Client: The target is an anti-sigma factor antagonist from Bacillota.

Target sequence: MKIDVKQENGIFVVDLEGRMDTNTSPEFQKEMETYYSQEGFKMVLDFDKLDFVSSAGLRVLLLIQKKSKALNGSLVIKNVKPEIQEVFDMTGFSDILTIE

Starting binder: SIIEEIAVILDLLEPVDELMEKALKLKRKGLEKEAERLIEENAERILEEFLEKNRDISPSLRRRIKRVHKRMINYVRYNVLGISDLDQ

Folding the sequences together gives this model.
């Protein structure tokens, strides 16, 4: 999985490419931890080039969502492909994530 | 809470993902019937073991767990593995 992080106007913009699975999620979590530990952090995850999310990947997204609430921050997911949207709908993530 | 319920759902999906990965390995080797049989033989056991470990969940979450399991197993069969003998 390729991860590219930019900061624009106080917002961490994260471009993701490939697969968020058991093999790639630990590294994704470690990299994101430096960003979602700040009070009031704002993060956008761009899923345009992300082709797959497993339960391991969903756990990392849940952690980020929980931290956004605890630290009065925000999380927005953009450009979710239909296959991943179906997984969000099935698991209930559509009820807690802001998906644009 | 909704977040706690989602976490329980993810606990169910962990062994489902593991089963899916094993079936995909079989399919990549050209062993499509073996991949289908693997899902067929283990899908209900995963649910039964999960519900046994999680007797404390509410009746509504229990019903949702059963529904999510069924939908995810069907997703694995038809969208991930491409098993088409039940296709329309």
């Amino acid at each position: 999985m390729k991860i590219d992080v930019k900061q624009e106007n106080g917002i961490f913009v994260v471009d993701l490419e490939g697969r968020m699975d058991t093999n790639t999620s630990p590294e994704f979590q470690k990299e994101m931890e430096t960003y979602y530990s700040q009070e009031g952090f704002k993060m956008v995850l761009d899923f345009d080039k992300l082709d797959f999310v497993s339960s391991a990947g969903l756990r990392v997204l849940l952690l980020i969502q929980k931290k956004s609430k605890a630290l009065n921050g925000s999380l927005v997911i953009k450009n979710v492909k239909p296959e991943i949207q179906e997984v969000f709908d099935m698991t209930g993530f559509s009820d807690i994530l802001t998906i644009e | 809470s909704i977040i706690e319920e989602i976490a329980v759902i993810l606990d169910l999906l962990e062994p489902v993902d593991e089963l899916m990965e094993k079936a995909l390995k079989l399919k990549r080797k050209g062993l499509e019937k073996e991949a289908e049989r693997l899902i067929e033989e283990n899908a209900e056991r995963i649910l039964e073991e999960f519900l046994e470990k999680n007797r404390d969940i509410s009746p509504s979450l229990r019903r949702r767990i059963k529904r999510v399991h069924k939908r995810m197993i069907n997703y694995v069969r038809y969208n991930v593995l491409g098993i088409s003998d039940l296709d329309q």

Consultant: All the structures and binding effects we discuss are computed predictions, not measurements.

Client: Changing the binder's L to D at position 10 would impair recognition of the target. True?

Consultant: True, predicted recognition is severely impaired. In the binder's first helix, L10 rests against target L58, R59 and F93, with a backbone hydrogen bond to R59. The mutant has no reliably modelled placement, probably because burying a charge in this greasy patch is costly.

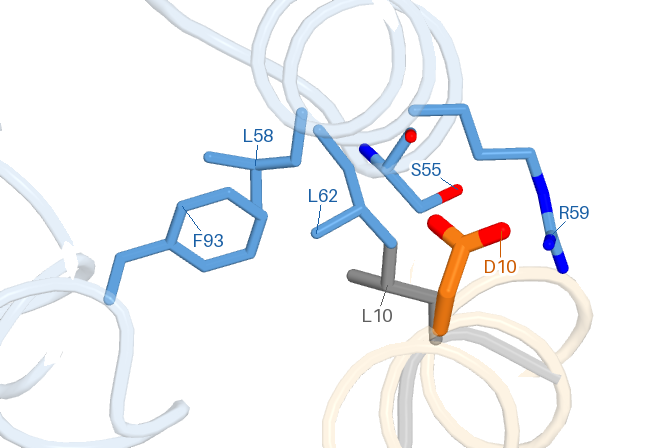
L to D at position 10, overlaid on the earlier pose, with the old side chain gray, the new orange, and target S55, L58, R59, L62 and F93 blue. In every panel, a dashed line is a polar contact in that particular model; some don't hold up in repeat predictions, and the text doesn't count them.

Client: Does combining E to R at position 14, D to A at position 17 and R to Y at position 64 strengthen binding?

Consultant: No, predicted binding gets much weaker. Position 14 loses its salt bridge to target R59, and position 17 its hold on target S54 and S55. Binder D11 and M20 also lose contacts. Gains elsewhere, including a hydrogen bond from Y64 to target D95, apparently cannot compensate, though no single edit can be blamed.

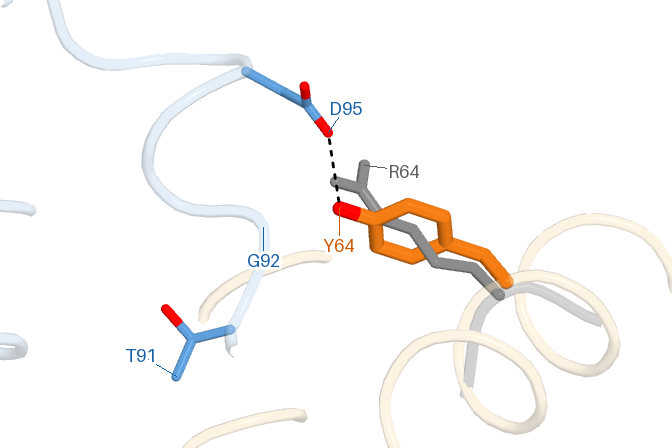
R to Y at position 64 near target T91, G92 and D95, with the old binder overlaid on the new pose.

Client: Would D to L at position 17, E to Q at position 21 and R to L at position 71 be a gain or a loss?

Consultant: Neither one, as modelled. L17 gives up hydrogen bonding to target S55 but still lies against S54, while binder L13 settles against S55. L71 keeps the contact with target M90, and Q21 only grazes the target. Packing may offset the lost bonds. We keep the starting design.

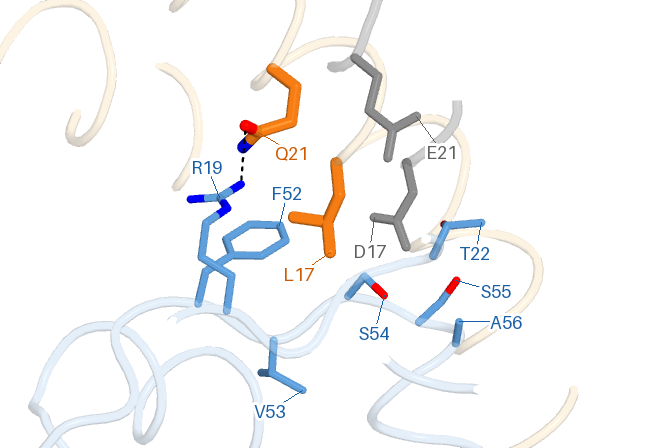
D to L at position 17 and E to Q at position 21, near target R19, F52, S54 and S55.

Client: Would N to R at position 79 make the binder better?

Consultant: Probably, yes; predicted binding improves. N79, in the third helix, has no stable target partner, whereas the longer, positive arginine reaches target E86 and forms a salt bridge. This mutant becomes the best design so far.

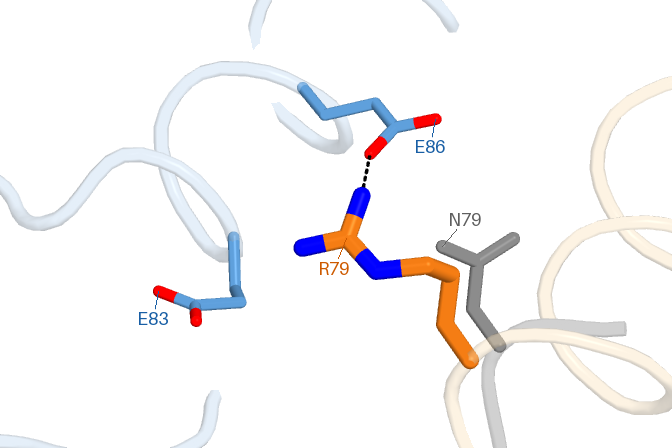
N to R at position 79, near target E83 and E86.

Client: I'd welcome your opinion on whether R to Y at position 64, alone, pushes affinity up or down.

Consultant: Down, by prediction. Either residue only skims the target around T91 and G92. Elsewhere, binder I9 and Y75 lose contacts, and R79 approaches the similarly charged target R19, so the harm may come from a shifted fit.

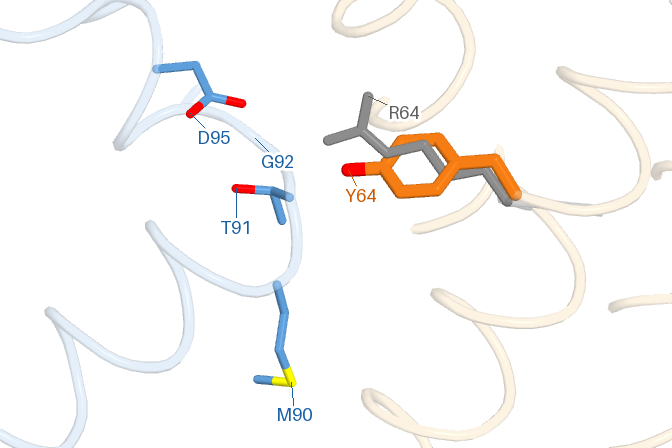
R to Y at position 64, near target M90, T91, G92 and D95.

Client: Would a mutant with L to A at position 13, R to V at position 67 and Y to L at position 75 bind less well than the best design so far?

Consultant: No, it is expected to bind better, and all three edits carry forward. Y75 touches target E86, V87 and M90 and hydrogen bonds to the backbone of E83; L75 simply leans on E83. A13 hardly meets the target, and V67 has no lasting contact. Binder R79 loses its bridge to target E86 but gains packing against F52. Smaller side chains may let the helices seat better, though no edit can be credited alone.

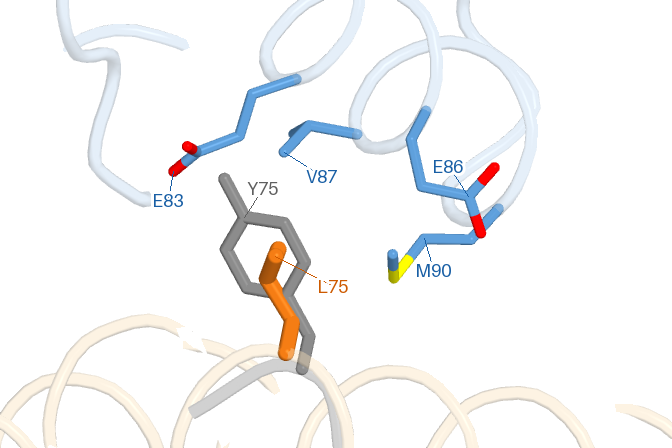
Y to L at position 75, near target E83, E86, V87 and M90.

Client: Together, A to K at position 7, D to G at position 11 and K to R at position 27 would impair recognition. True?

Consultant: Not true; predicted recognition stays steady. G11 forfeits the salt bridge to target R59, suggesting that it is dispensable. K7 reaches target L62 but sits near the positive K66, and position 27 stays off the interface. These edits are not kept.

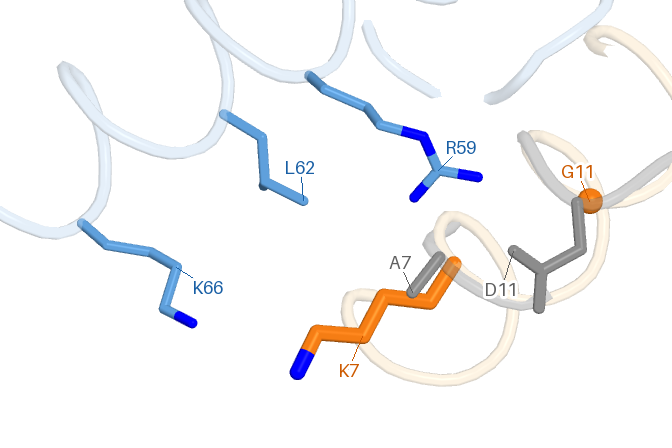
A to K at position 7 and D to G at position 11, near target R59, L62 and K66.

Client: Does L to K at position 75 strengthen binding?

Consultant: No, computed binding gets weaker. The lysine trades packing against target E83 for a salt bridge with E86, while binder R79 ends up near target R19. Lost packing and repulsion between those arginines may outweigh the new charge pair.

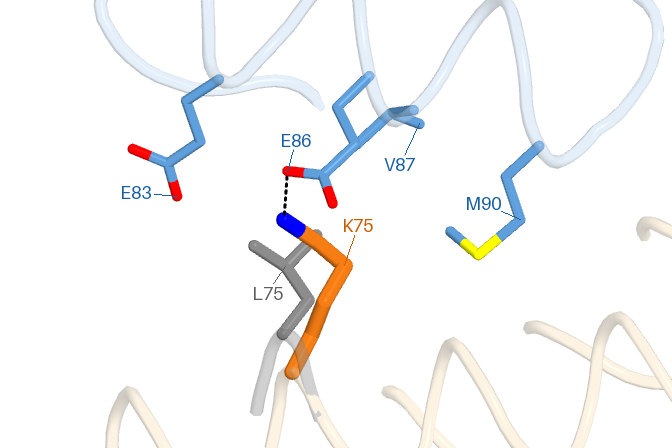
L to K at position 75, near target E83, E86, V87 and M90.

Client: Would R to Q at position 79 be a gain or a loss?

Consultant: A predicted loss. In the best design so far, R79 lies against target F52 and E83 and forms a salt bridge with the latter. Glutamine merely brushes F52, presumably lacking both the reach and the charge.

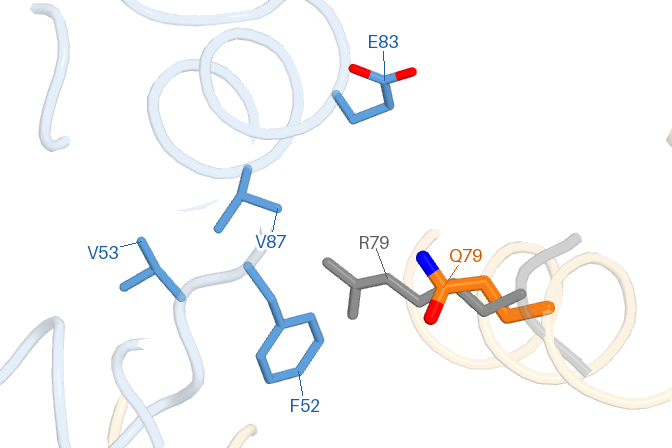
R to Q at position 79, near target F52, V53, E83 and V87.

Client: Would E to D at position 14, L to E at position 24 and Y to K at position 78 make the binder better?

Consultant: Probably not; the prediction looks unchanged, so they are set aside. D14 gains a hydrogen bond to target S55 and a salt bridge to R59, E24 pairs with target R19, and K78 finds no partner. Binder I6, however, slips off target L62. Exposed polar pairs may add little because water competes for them.

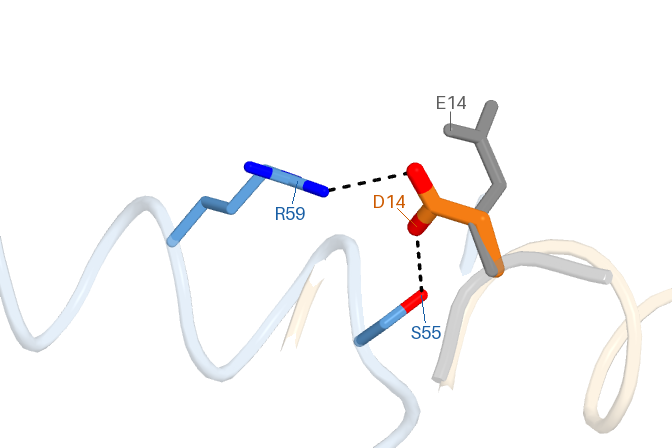
E to D at position 14, near target S55 and R59.

Client: In your view, do A to K at position 7, E to D at position 14 and D to P at position 85 push affinity up or down?

Consultant: Neither direction, the predictions suggest. D14 again engages target S55 and R59, and K7 meets target L62 beside the like charge of K66. Binder I6 loses L62, and P85 sits in a loop without target contact. Gains and losses may cancel, and nothing carries forward.

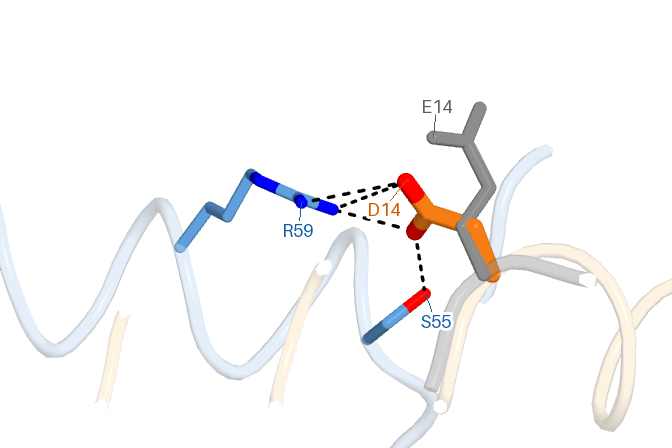
E to D at position 14, beside target S55 and R59.

Client: Would a mutant with I to T at position 9, M to L at position 20 and R to K at position 79 bind less well than the best design so far?

Consultant: Yes, less well, as modelled. T9 still touches target T91, and K79 keeps the salt bridge to target E83. But neither L20 nor K79 retains packing against target F52. Uncovering that ring is a plausible cause, though the edits are not separated.

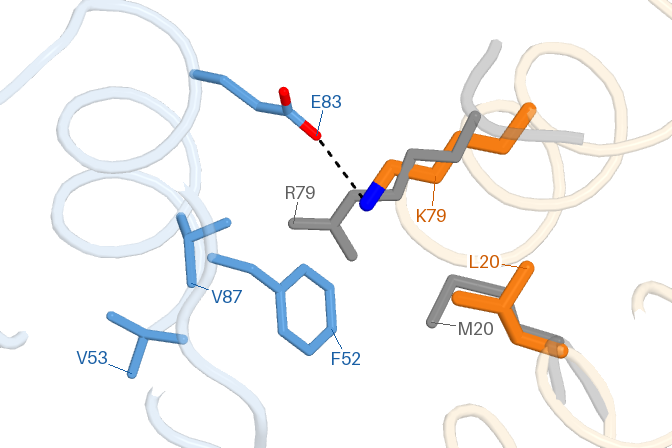
R to K at position 79 and M to L at position 20, near target F52, V53, E83 and V87.

Client: Changing I to Q at position 6 would impair recognition. True?

Consultant: True, predicted recognition suffers. I6 nestles among target L62, G92, F93 and I96. Glutamine keeps most of these and hydrogen bonds to the backbone of target T91, but a polar amide probably suits this hydrophobic patch poorly. Binder M20 and R79 also come away from target F52.

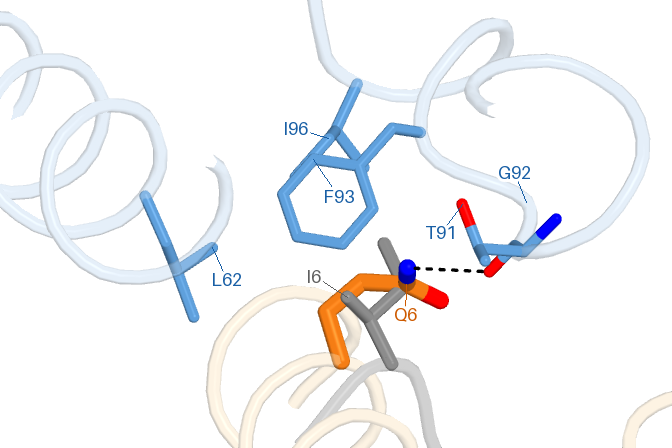
I to Q at position 6, near target L62, T91, G92, F93 and I96.

Client: Does E to M at position 21 strengthen binding?

Consultant: No, expected binding stays about the same. Methionine drops the salt bridge to target R19 and offers nothing in its place, so that pair seems to contribute little. E21 stays.

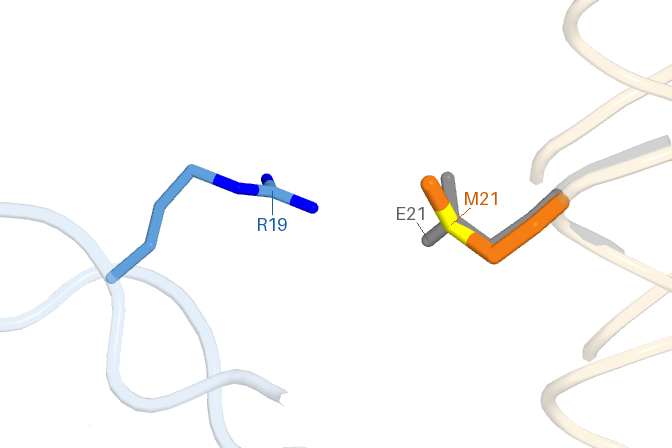
E to M at position 21, near target R19.

Client: Would S to A at position 60 be a gain or a loss?

Consultant: Neither one, by prediction. This site in the third helix does not engage the target with either residue, so removing the hydroxyl plausibly changes little. S60 stays.

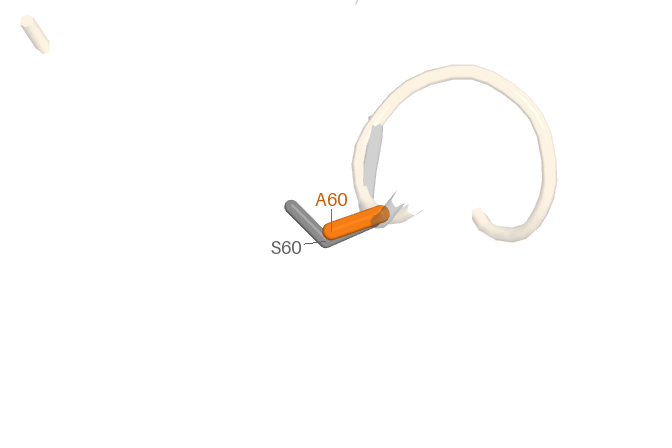
S to A at position 60, with no target residue close enough to show.

Client: Would L to F at position 61, R to M at position 79 and L to E at position 86 make the binder better?

Consultant: Probably not; the prediction looks worse. Binder positions 61 and 86 are off the interface before and after, while M79 loses arginine's hold on target F52 and E83. That is the likeliest cause, given the glutamine result, though the other edits could affect the binder's fold.

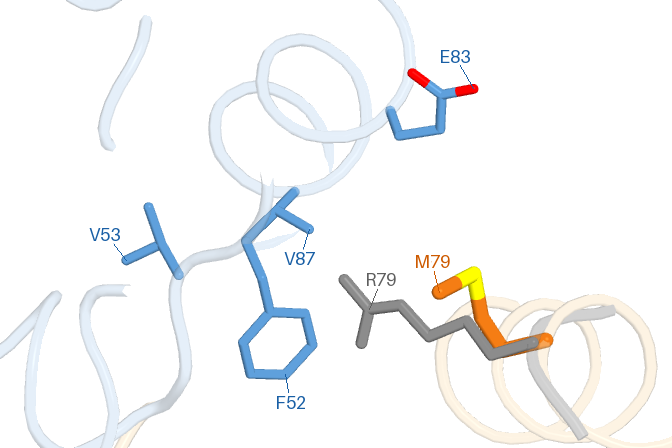
R to M at position 79, near target F52, V53, E83 and V87.

Client: Which way do D to W at position 11, E to Q at position 21 and V to Y at position 68 push affinity?

Consultant: Sharply down, as computed. W11 and Q21 lose the salt bridges to target R59 and R19, respectively. Y68 presses against target M90 and T91, where valine only grazes M90. Other mutants tolerate losing either bridge, so the cause may be losing both, or the added aromatic bulk; the contacts do not settle it.

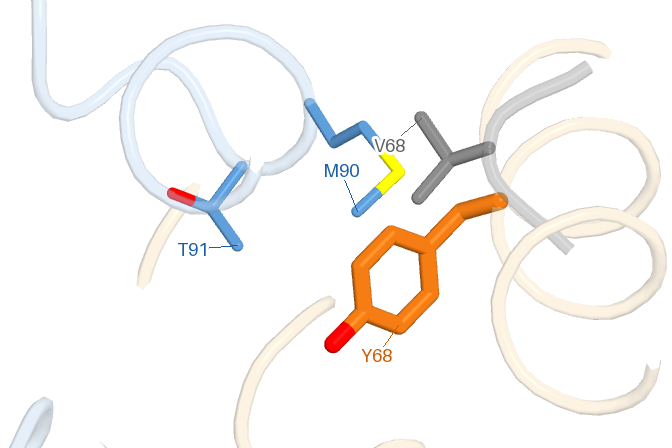
V to Y at position 68, near target M90 and T91.

Client: Would a mutant with D to S at position 17, E to R at position 32 and Y to K at position 78 bind less well than the best design so far?

Consultant: Yes, far less well, by prediction. D17 hydrogen bonds to the side chain and backbone of target S55, which serine scarcely reaches, and binder R79 loses target F52. Positions 32 and 78 make no lasting target contact, though indirect effects are possible. Since the alanine mutant also fares badly and the leucine mutant holds level, position 17 may need enough reach either to bond or to pack.

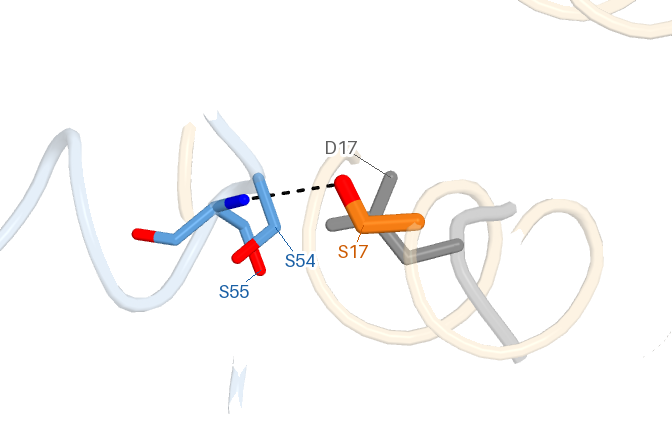
D to S at position 17, near target S54 and S55.

Client: Which design is best overall?

Consultant: The one combining L to A at position 13, R to V at position 67, Y to L at position 75 and N to R at position 79. It is predicted to bind far better than the start, with a confidently modelled interface.

Its sequence: SIIEEIAVILDLAEPVDELMEKALKLKRKGLEKEAERLIEENAERILEEFLEKNRDISPSLRRRIKVVHKRMINLVRYRVLGISDLDQ

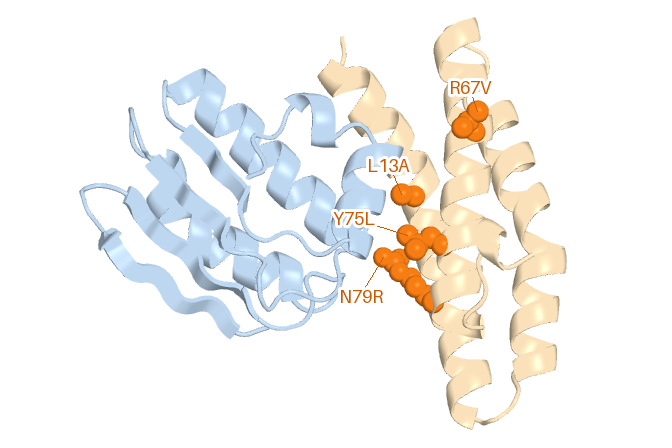
The final complex, with the target pale blue, the binder pale orange and side chains that differ from the start as orange spheres.

Client: What does this target want from a binder?

Consultant: The predictions favor a hydrophobic face on the binder's first helix, with I6 and L10, flanked by I2, I3 and I9, covering target L58, L62, T91, F93 and I96. Further along, they favor aspartate at 17 bonding to target S55, though leucine may serve, and M20 against target F52. On the third helix, they prefer arginine at 79, which combines a salt bridge to target E83 with packing against F52, and leucine over lysine at 75. Binder R71 covers target M90, apparently without needing its charge.

They disfavor polar residues at 6 and 10, tyrosine at 64 and replacing R79. Small residues at 17 and bulky aromatics at 11 and 68 are suspect too, although seen only alongside other edits. The salt bridges from 11 and 21 each seem expendable, and extra ones do not reliably help, so the predictions favor adding a charge pair only where the surrounding packing survives.